The binder covers a mostly helical face of its target, lysozyme, along with a neighbouring loop. This surface mixes small hydrophobic side chains with polar and charged ones. The structures and outcomes described here are model predictions, and none has been checked by experiment.

Target sequence: MIDIEQLKADLRRDEGTRAKPYRDTVGKLTIGVGRNLDDVGLVPGEIELLLSNDTHTVVAALNQHCPWWVELPEPQGRALANMCFNLGVTRLLGFKKMLAALEARQFHTAADEALDSKWARQVKGRATRIAALYRTT

Starting binder, two helices joined by a loop: QSEEKRRIYKEAARADNKAHNEYRSFLRANGGYLGPENLEEYQRLYKAMVETFKRFLEILKSF

Predicted starting complex, target first:
């Protein structure tokens, strides 16, 4: 009967443990403990874990840089988090007028400022949906 | 009480930010490569970060 924990230990040693993707000896995109992304990819449970971790990153960034966001109504908070996920926090913080409007609960102004941007022209329908969330009553 | 609620979630957010930052800093310091000698610390930091986030979300639900 095999020892699964010893097998895992042996695989971590023999495959290595990599947090960043790399190309294996035949050119396949690989990550973690020998996971072939080109041929195997991710399964639904793994995808959900990644999404949970990436959502956590957004929440942590907003707690640090926009701590007032927790007190926003649910639609507006969700819209801001969506923008942060898409842009990253550094680019989001450049939306100074939008963020000031959100903090002041001037939600129609915040929606207008979000739409008046290069980002809105690039993401199109996503910006429209986010602006609609900002305007939700 | 609004001030008490703000104090509670701010404290939980600070704890989660600290745990999140320690986890991310550990990953950056290792450049995406994790040897056998670093795996236990990685797992400890990840577990701590997951727990502080779970607590933060639970506190938010109480508001």
């Amino acid at each position: 009967m095999i020892d699964i924990e010893q097998l895992k230990a042996d695989l971590r040693r023999d495959e290595g443990t990599r947090a960043k993707p790399y190309r294996d000896t035949v050119g396949k995109l690989t990550i973690g403990v020998g996971r072939n992304l080109d041929d195997v990819g991710l399964v639904p449970g793994e995808i959900e874990l990644l999404l949970s971790n990436d959502t956590h990153t957004v929440v942590a960034a907003l707690n640090q840089h926009c701590p007032w966001w927790v007190e926003l109504p649910e639609p507006q908070g969700r819209a801001l988090a969506n923008m942060c996920f898409n842009l990253g926090v550094t680019r989001l913080l450049g939306f100074k007028k939008m963020l000031a409007a959100l903090e002041a609960r001037q939600f129609h102004t915040a929606a207008d400022e979000a739409l008046d941007s290069k980002w809105a022209r690039q993401v199109k329908g996503r910006a429209t949906r986010i602006a609609a969330l900002y305007r939700t009553t | 009480q609004s001030e008490e609620k703000r104090r509670i979630y701010k404290e939980a957010a600070r704890a989660d930010n600290k745990a999140h930052n320690e986890y991310r800093s550990f990953l950056r310091a290792n450049g995406g490569y994790l040897g056998p000698e670093n795996l236990e610390e990685y797992q400890r930091l990840y577990k701590a970060m997951v727990e502080t986030f779970k607590r933060f979300l639970e506190i938010l639900k109480s508001f």

Each trial mutates the template, meaning the best design so far. Mutations always refer to binder residues.

Trial 1 makes Arg6Asn/Ala13Lys, and computed binding goes down. In the template's first helix, Arg6 forms a salt bridge with the target's Glu71, and Ala13 rests against the target's Asn63. The variant has no reliable pose, so its contacts cannot be read. Asparagine lacks arginine's charge and reach, but the lysine could also be responsible.

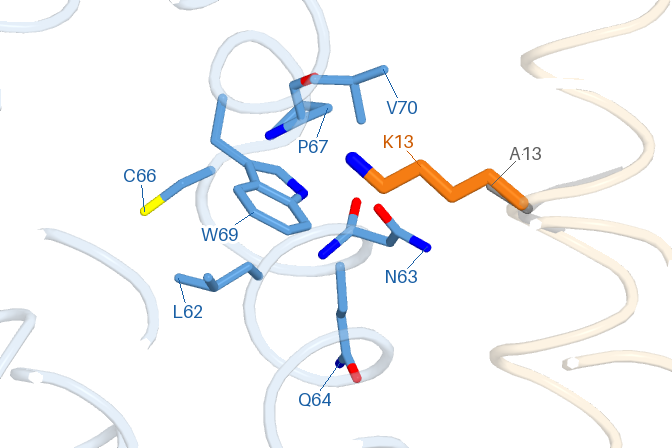
Ala13Lys, overlaid on the template's pose near target Asn63, Pro67 and Val70, with the old side chain gray, the new one orange and target residues blue. Each close-up shows one of several predicted models, with close polar atoms joined by dashes; the text counts only contacts that most of the models share.

With Leu34Val/Tyr46His in trial 2, computed binding goes down. Leu34, in the binder's loop, lies against the target's Thr17, while Tyr46, in the second helix, packs and hydrogen bonds with the target's Asn53. Both replacements are shorter and might fall short of these partners, though the model cannot place the variant with confidence.

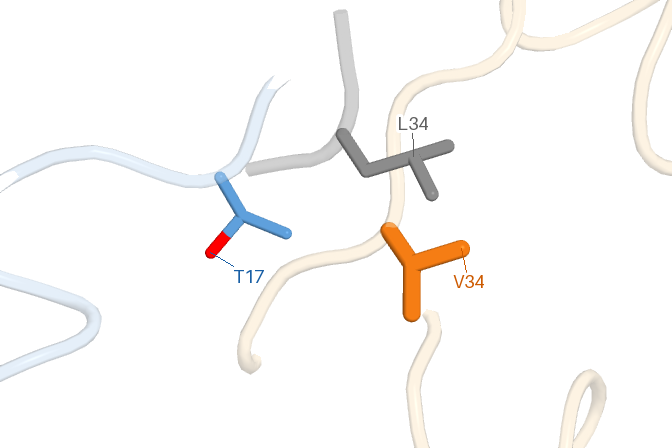
Leu34Val beside target Thr17.

Trial 3 introduces Tyr33Glu/Met49Glu, and computed binding goes up. Loop residue Tyr33 has no lasting contact, and its replacement only grazes the target's Thr17. In the second helix, Glu49 packs against the target's His56 as methionine did, while the binder's His20 loses that partner. A carboxylate can suit a neighbouring histidine, but these contacts do not clearly explain the gain. Both glutamates enter the template.

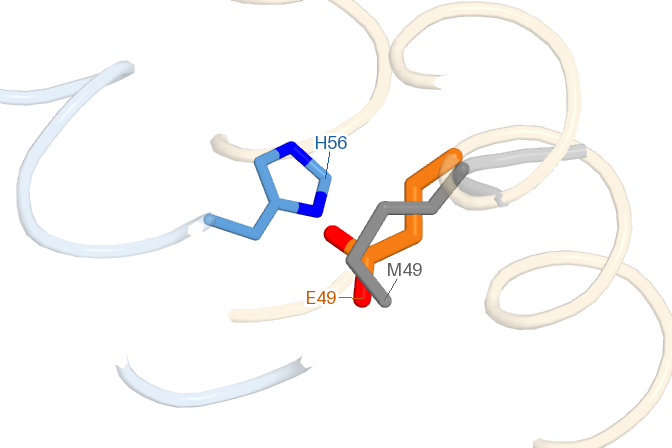
Met49Glu beside target His56.

Ala13Met/Leu34Val follows in trial 4, where computed binding goes up. Alanine reaches only the target's Asn63, whereas the long, flexible methionine extends to Pro67 and Val70. Val34 still touches the target's Thr17, but gives up leucine's backbone hydrogen bond there and its packing on Ala19. The binder's Asn17 and Gly32 also lose hydrogen bonds to the target backbone. The added hydrophobic contact plausibly outweighs these losses, and both mutations are kept.

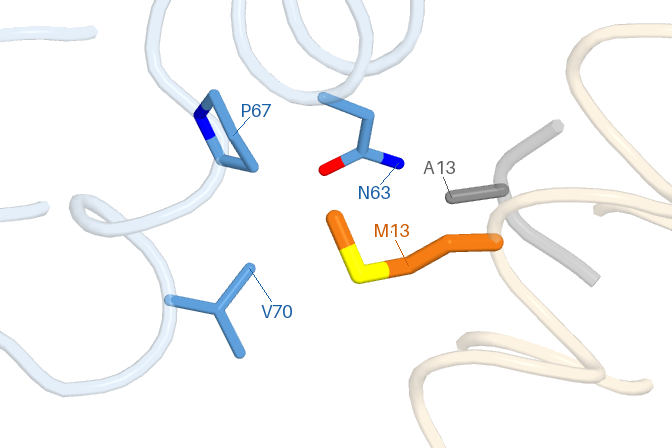
Ala13Met with target Asn63, Pro67 and Val70.

In trial 5, Met13Phe/Phe53Leu, computed binding goes down sharply. The pair replaces the flexible methionine with a rigid ring and removes the second-helix ring that covers the target's His56 and Val59. Crowding at the first site or lost coverage at the second could be the cause, but no dependable pose emerges to distinguish them.

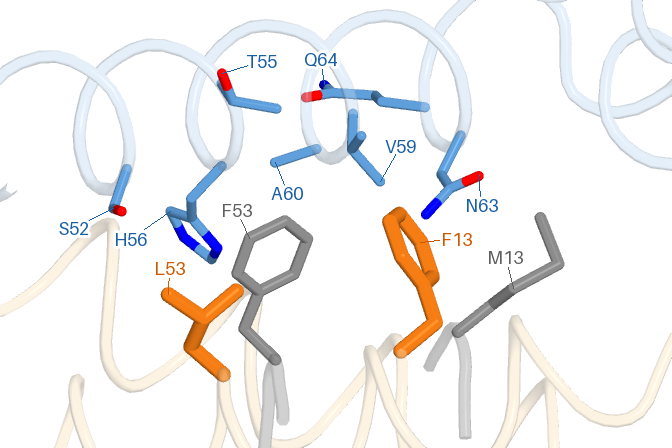
Met13Phe/Phe53Leu near target His56, Val59 and Asn63.

Trial 6 changes the first helix with Tyr9Ile/Asp16Phe, and computed binding goes up substantially. Ile9 only brushes the target's Val70, surrendering tyrosine's packing there and its hydrogen bond to Glu71. Phe16 trades aspartate's hydrogen bond to the target's His56 for packing across His56, Val59 and Ala60. The binder's Asn17 now hydrogen bonds to the target's Asn63 and the backbone of Ala60. Covering this largely nonpolar patch with a ring is the likelier source of the gain, although the mutations arrive together. Both are carried forward.

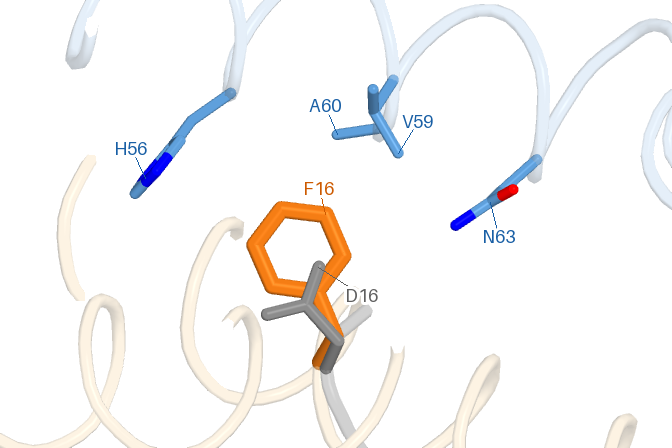
Asp16Phe with target His56, Val59, Ala60 and Asn63.

Under Arg6Asn/Phe53Ser, trial 7, computed binding goes down steeply. Asn6 loses the salt bridge to the target's Glu71. Ser53 hydrogen bonds to the target's His56 but leaves Val59, which the binder's Leu57 now touches. The binder's Met13 and Asn17 lose contacts too. A new hydrogen bond seems poor compensation for a charge pair and an aromatic surface.

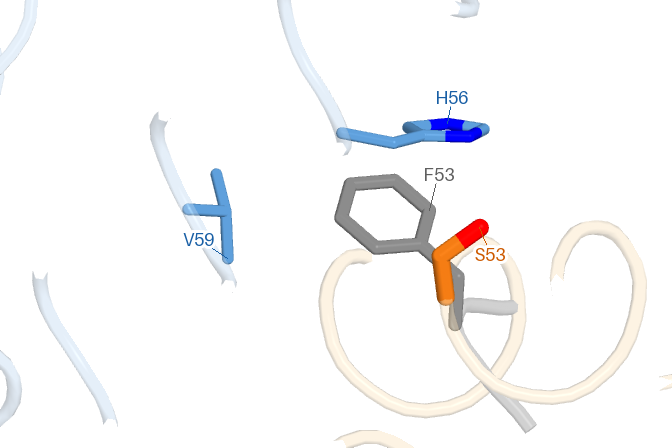
Phe53Ser near target His56 and Val59.

Trial 8 tests Phe53Tyr/Leu60Ile, and computed binding holds about level. Tyr53 covers the target's His56 and Val59 just as phenylalanine does, suggesting that an added hydroxyl is tolerated. Ile60, near the end of the second helix, loses leucine's contact with the target's Val70 at little apparent cost. The template stays as it is.

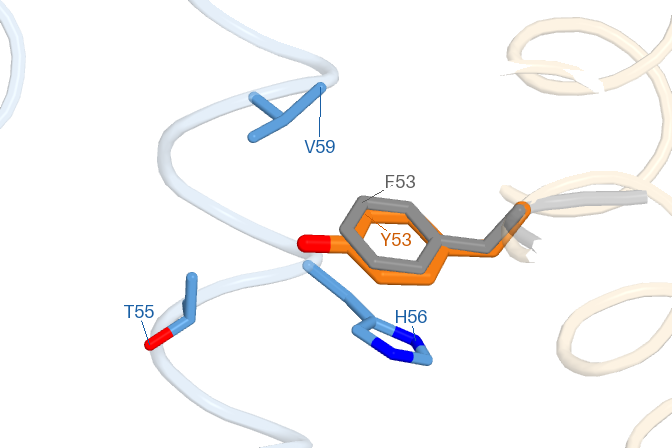
Phe53Tyr with target Thr55, His56 and Val59.

For Phe16Tyr/Val34Glu in trial 9, computed binding goes down. Tyr16 hydrogen bonds to the backbone of the target's His56 and retains Ala60, but no longer packs on His56 or Val59. Glu34 drops an already faint contact with the target's Thr17. Here the hydroxyl may draw the ring away from its best position.

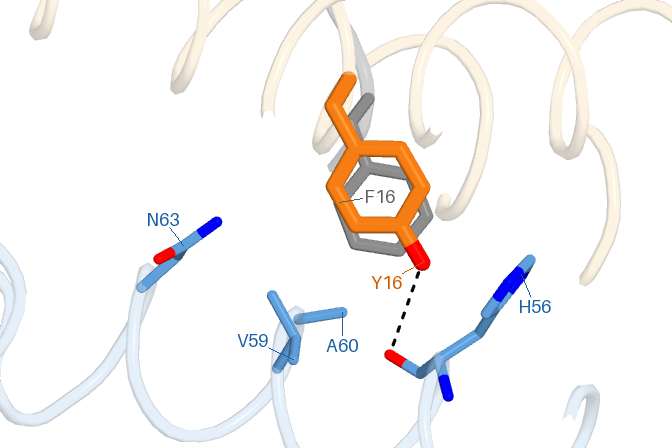
Phe16Tyr among target His56, Val59, Ala60 and Asn63.

Trial 10 brings Leu39Arg/Phe56Leu to the second helix, and computed binding goes down by a wide margin. Arg39 presses against the target's Arg12, which leucine only grazes, bringing positive charges together. Phe56 spans the target's Val59, Asn63 and Val70, whereas Leu56 just skims Val59 and Asn63. Repulsion and lost packing may both contribute.

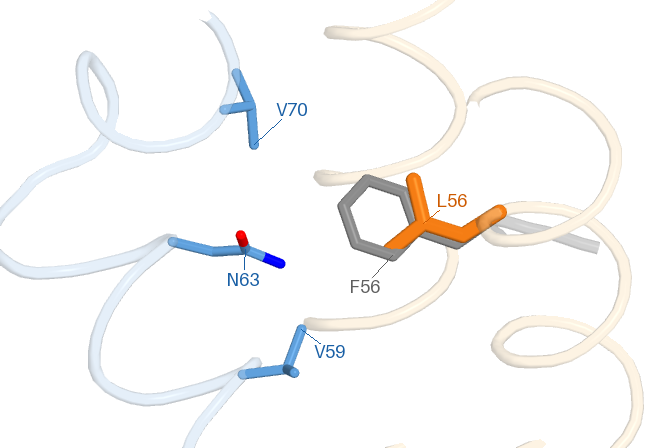
Phe56Leu near target Val59, Asn63 and Val70.

With Gln1Leu/Ala48Val/Leu57Phe in trial 11, computed binding goes up. None of the replaced residues has a persistent target contact. Now Leu1, at the binder's tip, packs against the target's Glu71, as does the binder's Arg6, and Phe57 in the second helix reaches the target's Val59. Val48 remains off the interface. The larger contact surface probably helps, and all three mutations join the template.

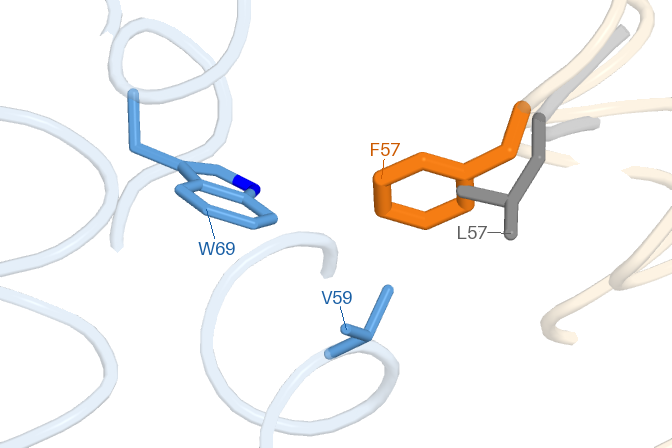
Leu57Phe near target Val59 and Trp69.

Trial 12, His20Phe/Glu22Asp in the first helix, leaves computed binding essentially unchanged. Phe20 keeps histidine's packing on the target's Thr57 and Ala60 and adds His56, while neither acid at binder position 22 engages the target. Extra contact does not always bring a gain, and neither mutation is retained.

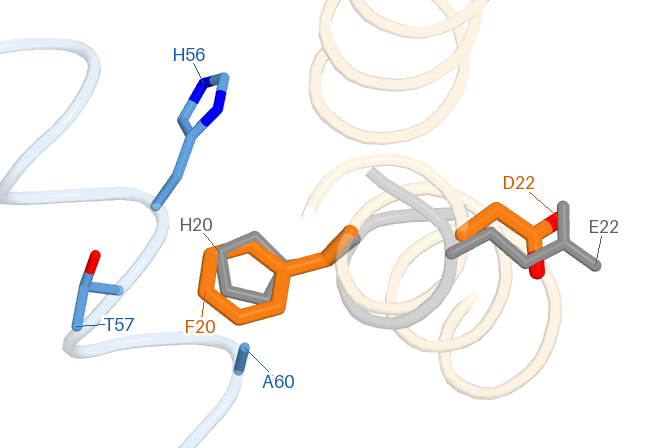
His20Phe/Glu22Asp, shown with target His56, Thr57 and Ala60.

When trial 13 applies Glu33Leu/Phe56Val, computed binding goes down markedly. In the current template, Glu33 lies against the target's Arg18 and Ala19 and hydrogen bonds to the Ala19 backbone. Leucine cannot make that bond and shifts to the target's Thr17. Val56 loses all steady target contact, and the binder's Leu1, Met13 and Leu60 shed contacts as well. Shrinking the ring may loosen this whole region, though the loop mutation could share the blame.

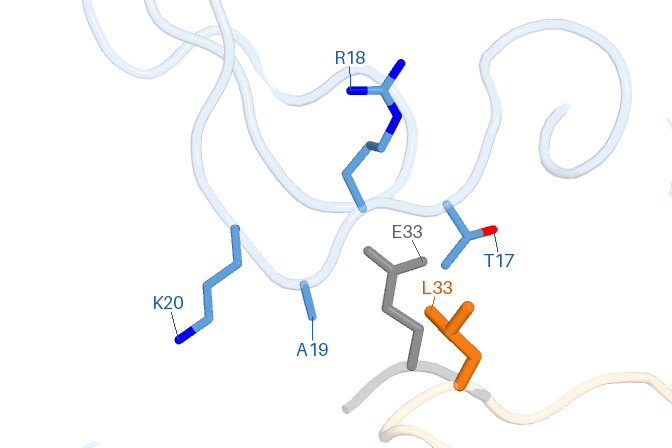
Glu33Leu beside target Thr17, Arg18, Ala19 and Lys20.

Trial 14 pairs Phe16Leu/Glu33Gln, and computed binding goes down heavily. Leu16 makes only glancing contact with the target's Val59 and Asn63, and the binder's Asn17 loses its hydrogen bonds. Gln33 lets go of the target loop despite matching glutamate in size. This hints that both ring shape and negative charge matter, without separating their effects.

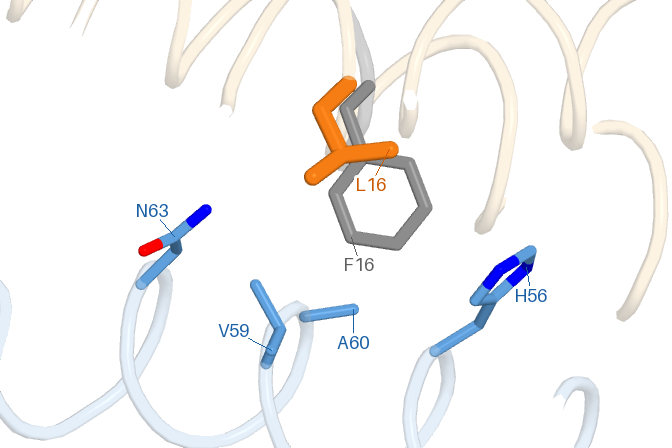
Phe16Leu near target His56, Val59, Ala60 and Asn63.

After Tyr46Glu/Glu49Phe in trial 15, computed binding goes down a long way. Glu46 scarcely reaches the target's Asn53, losing tyrosine's packing and hydrogen bond. Phe49 still rests on the target's His56 but cannot form the hydrogen bond that Glu49 makes in this template. This stretch appears to need well-placed polar groups as well as bulk.

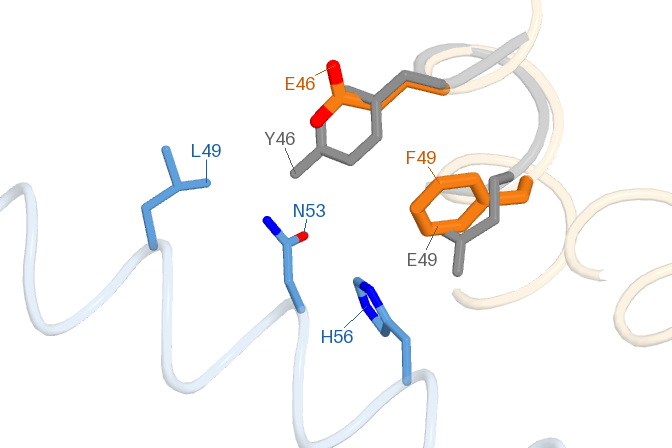
Tyr46Glu/Glu49Phe with target Leu49, Asn53 and His56.

Trial 16 makes Leu39Ile/Leu60Arg, and computed binding stays about the same. Ile39, like leucine, only brushes the target's Arg12. Arg60 preserves packing on the target's Val70 and adds hydrogen bonds to the backbone of Val70 and Leu72. The cost of ordering a flexible, hydrated side chain may offset those bonds. The template is unchanged.

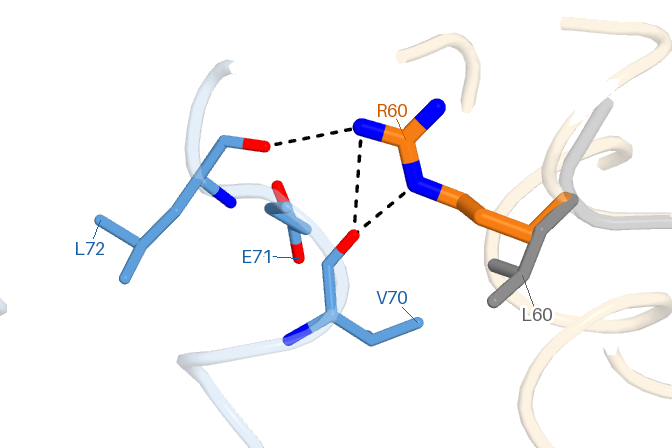
Leu60Arg with target Val70, Glu71 and Leu72.

The best design is the template from trial 11, which has a confidently modelled interface and far better computed binding than the start. It carries Gln1Leu/Tyr9Ile/Ala13Met/Asp16Phe/Tyr33Glu/Leu34Val/Ala48Val/Met49Glu/Leu57Phe.

Final sequence: LSEEKRRIIKEAMRAFNKAHNEYRSFLRANGGEVGPENLEEYQRLYKVEVETFKRFFEILKSF

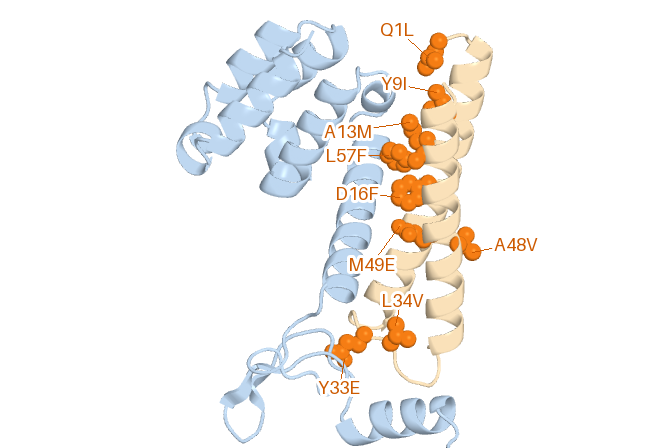
The final complex, with the target pale blue, the binder pale orange and side chains that differ from the start as orange spheres.

The predictions favor a hydrophobic cover over the target's His56, Val59, Ala60, Pro67 and Val70. On the binder, that means phenylalanine at 16 and 56, phenylalanine or tyrosine at 53, a flexible methionine at 13, and probably a further ring at 57. Around this core they favor polar matches: binder Arg6 with target Glu71, binder Asn17 with target Ala60 and Asn63, binder Glu33 with target Arg18 and Ala19, binder Tyr46 with target Asn53, and binder Glu49 with target His56. Binder positions 20 and 60 appear more forgiving.

Since every trial combines mutations, these preferences remain inferences. The predictions argue against shrinking the central rings, adding a hydroxyl at binder position 16, removing the surrounding polar partners, or placing a positive charge beside the target's Arg12.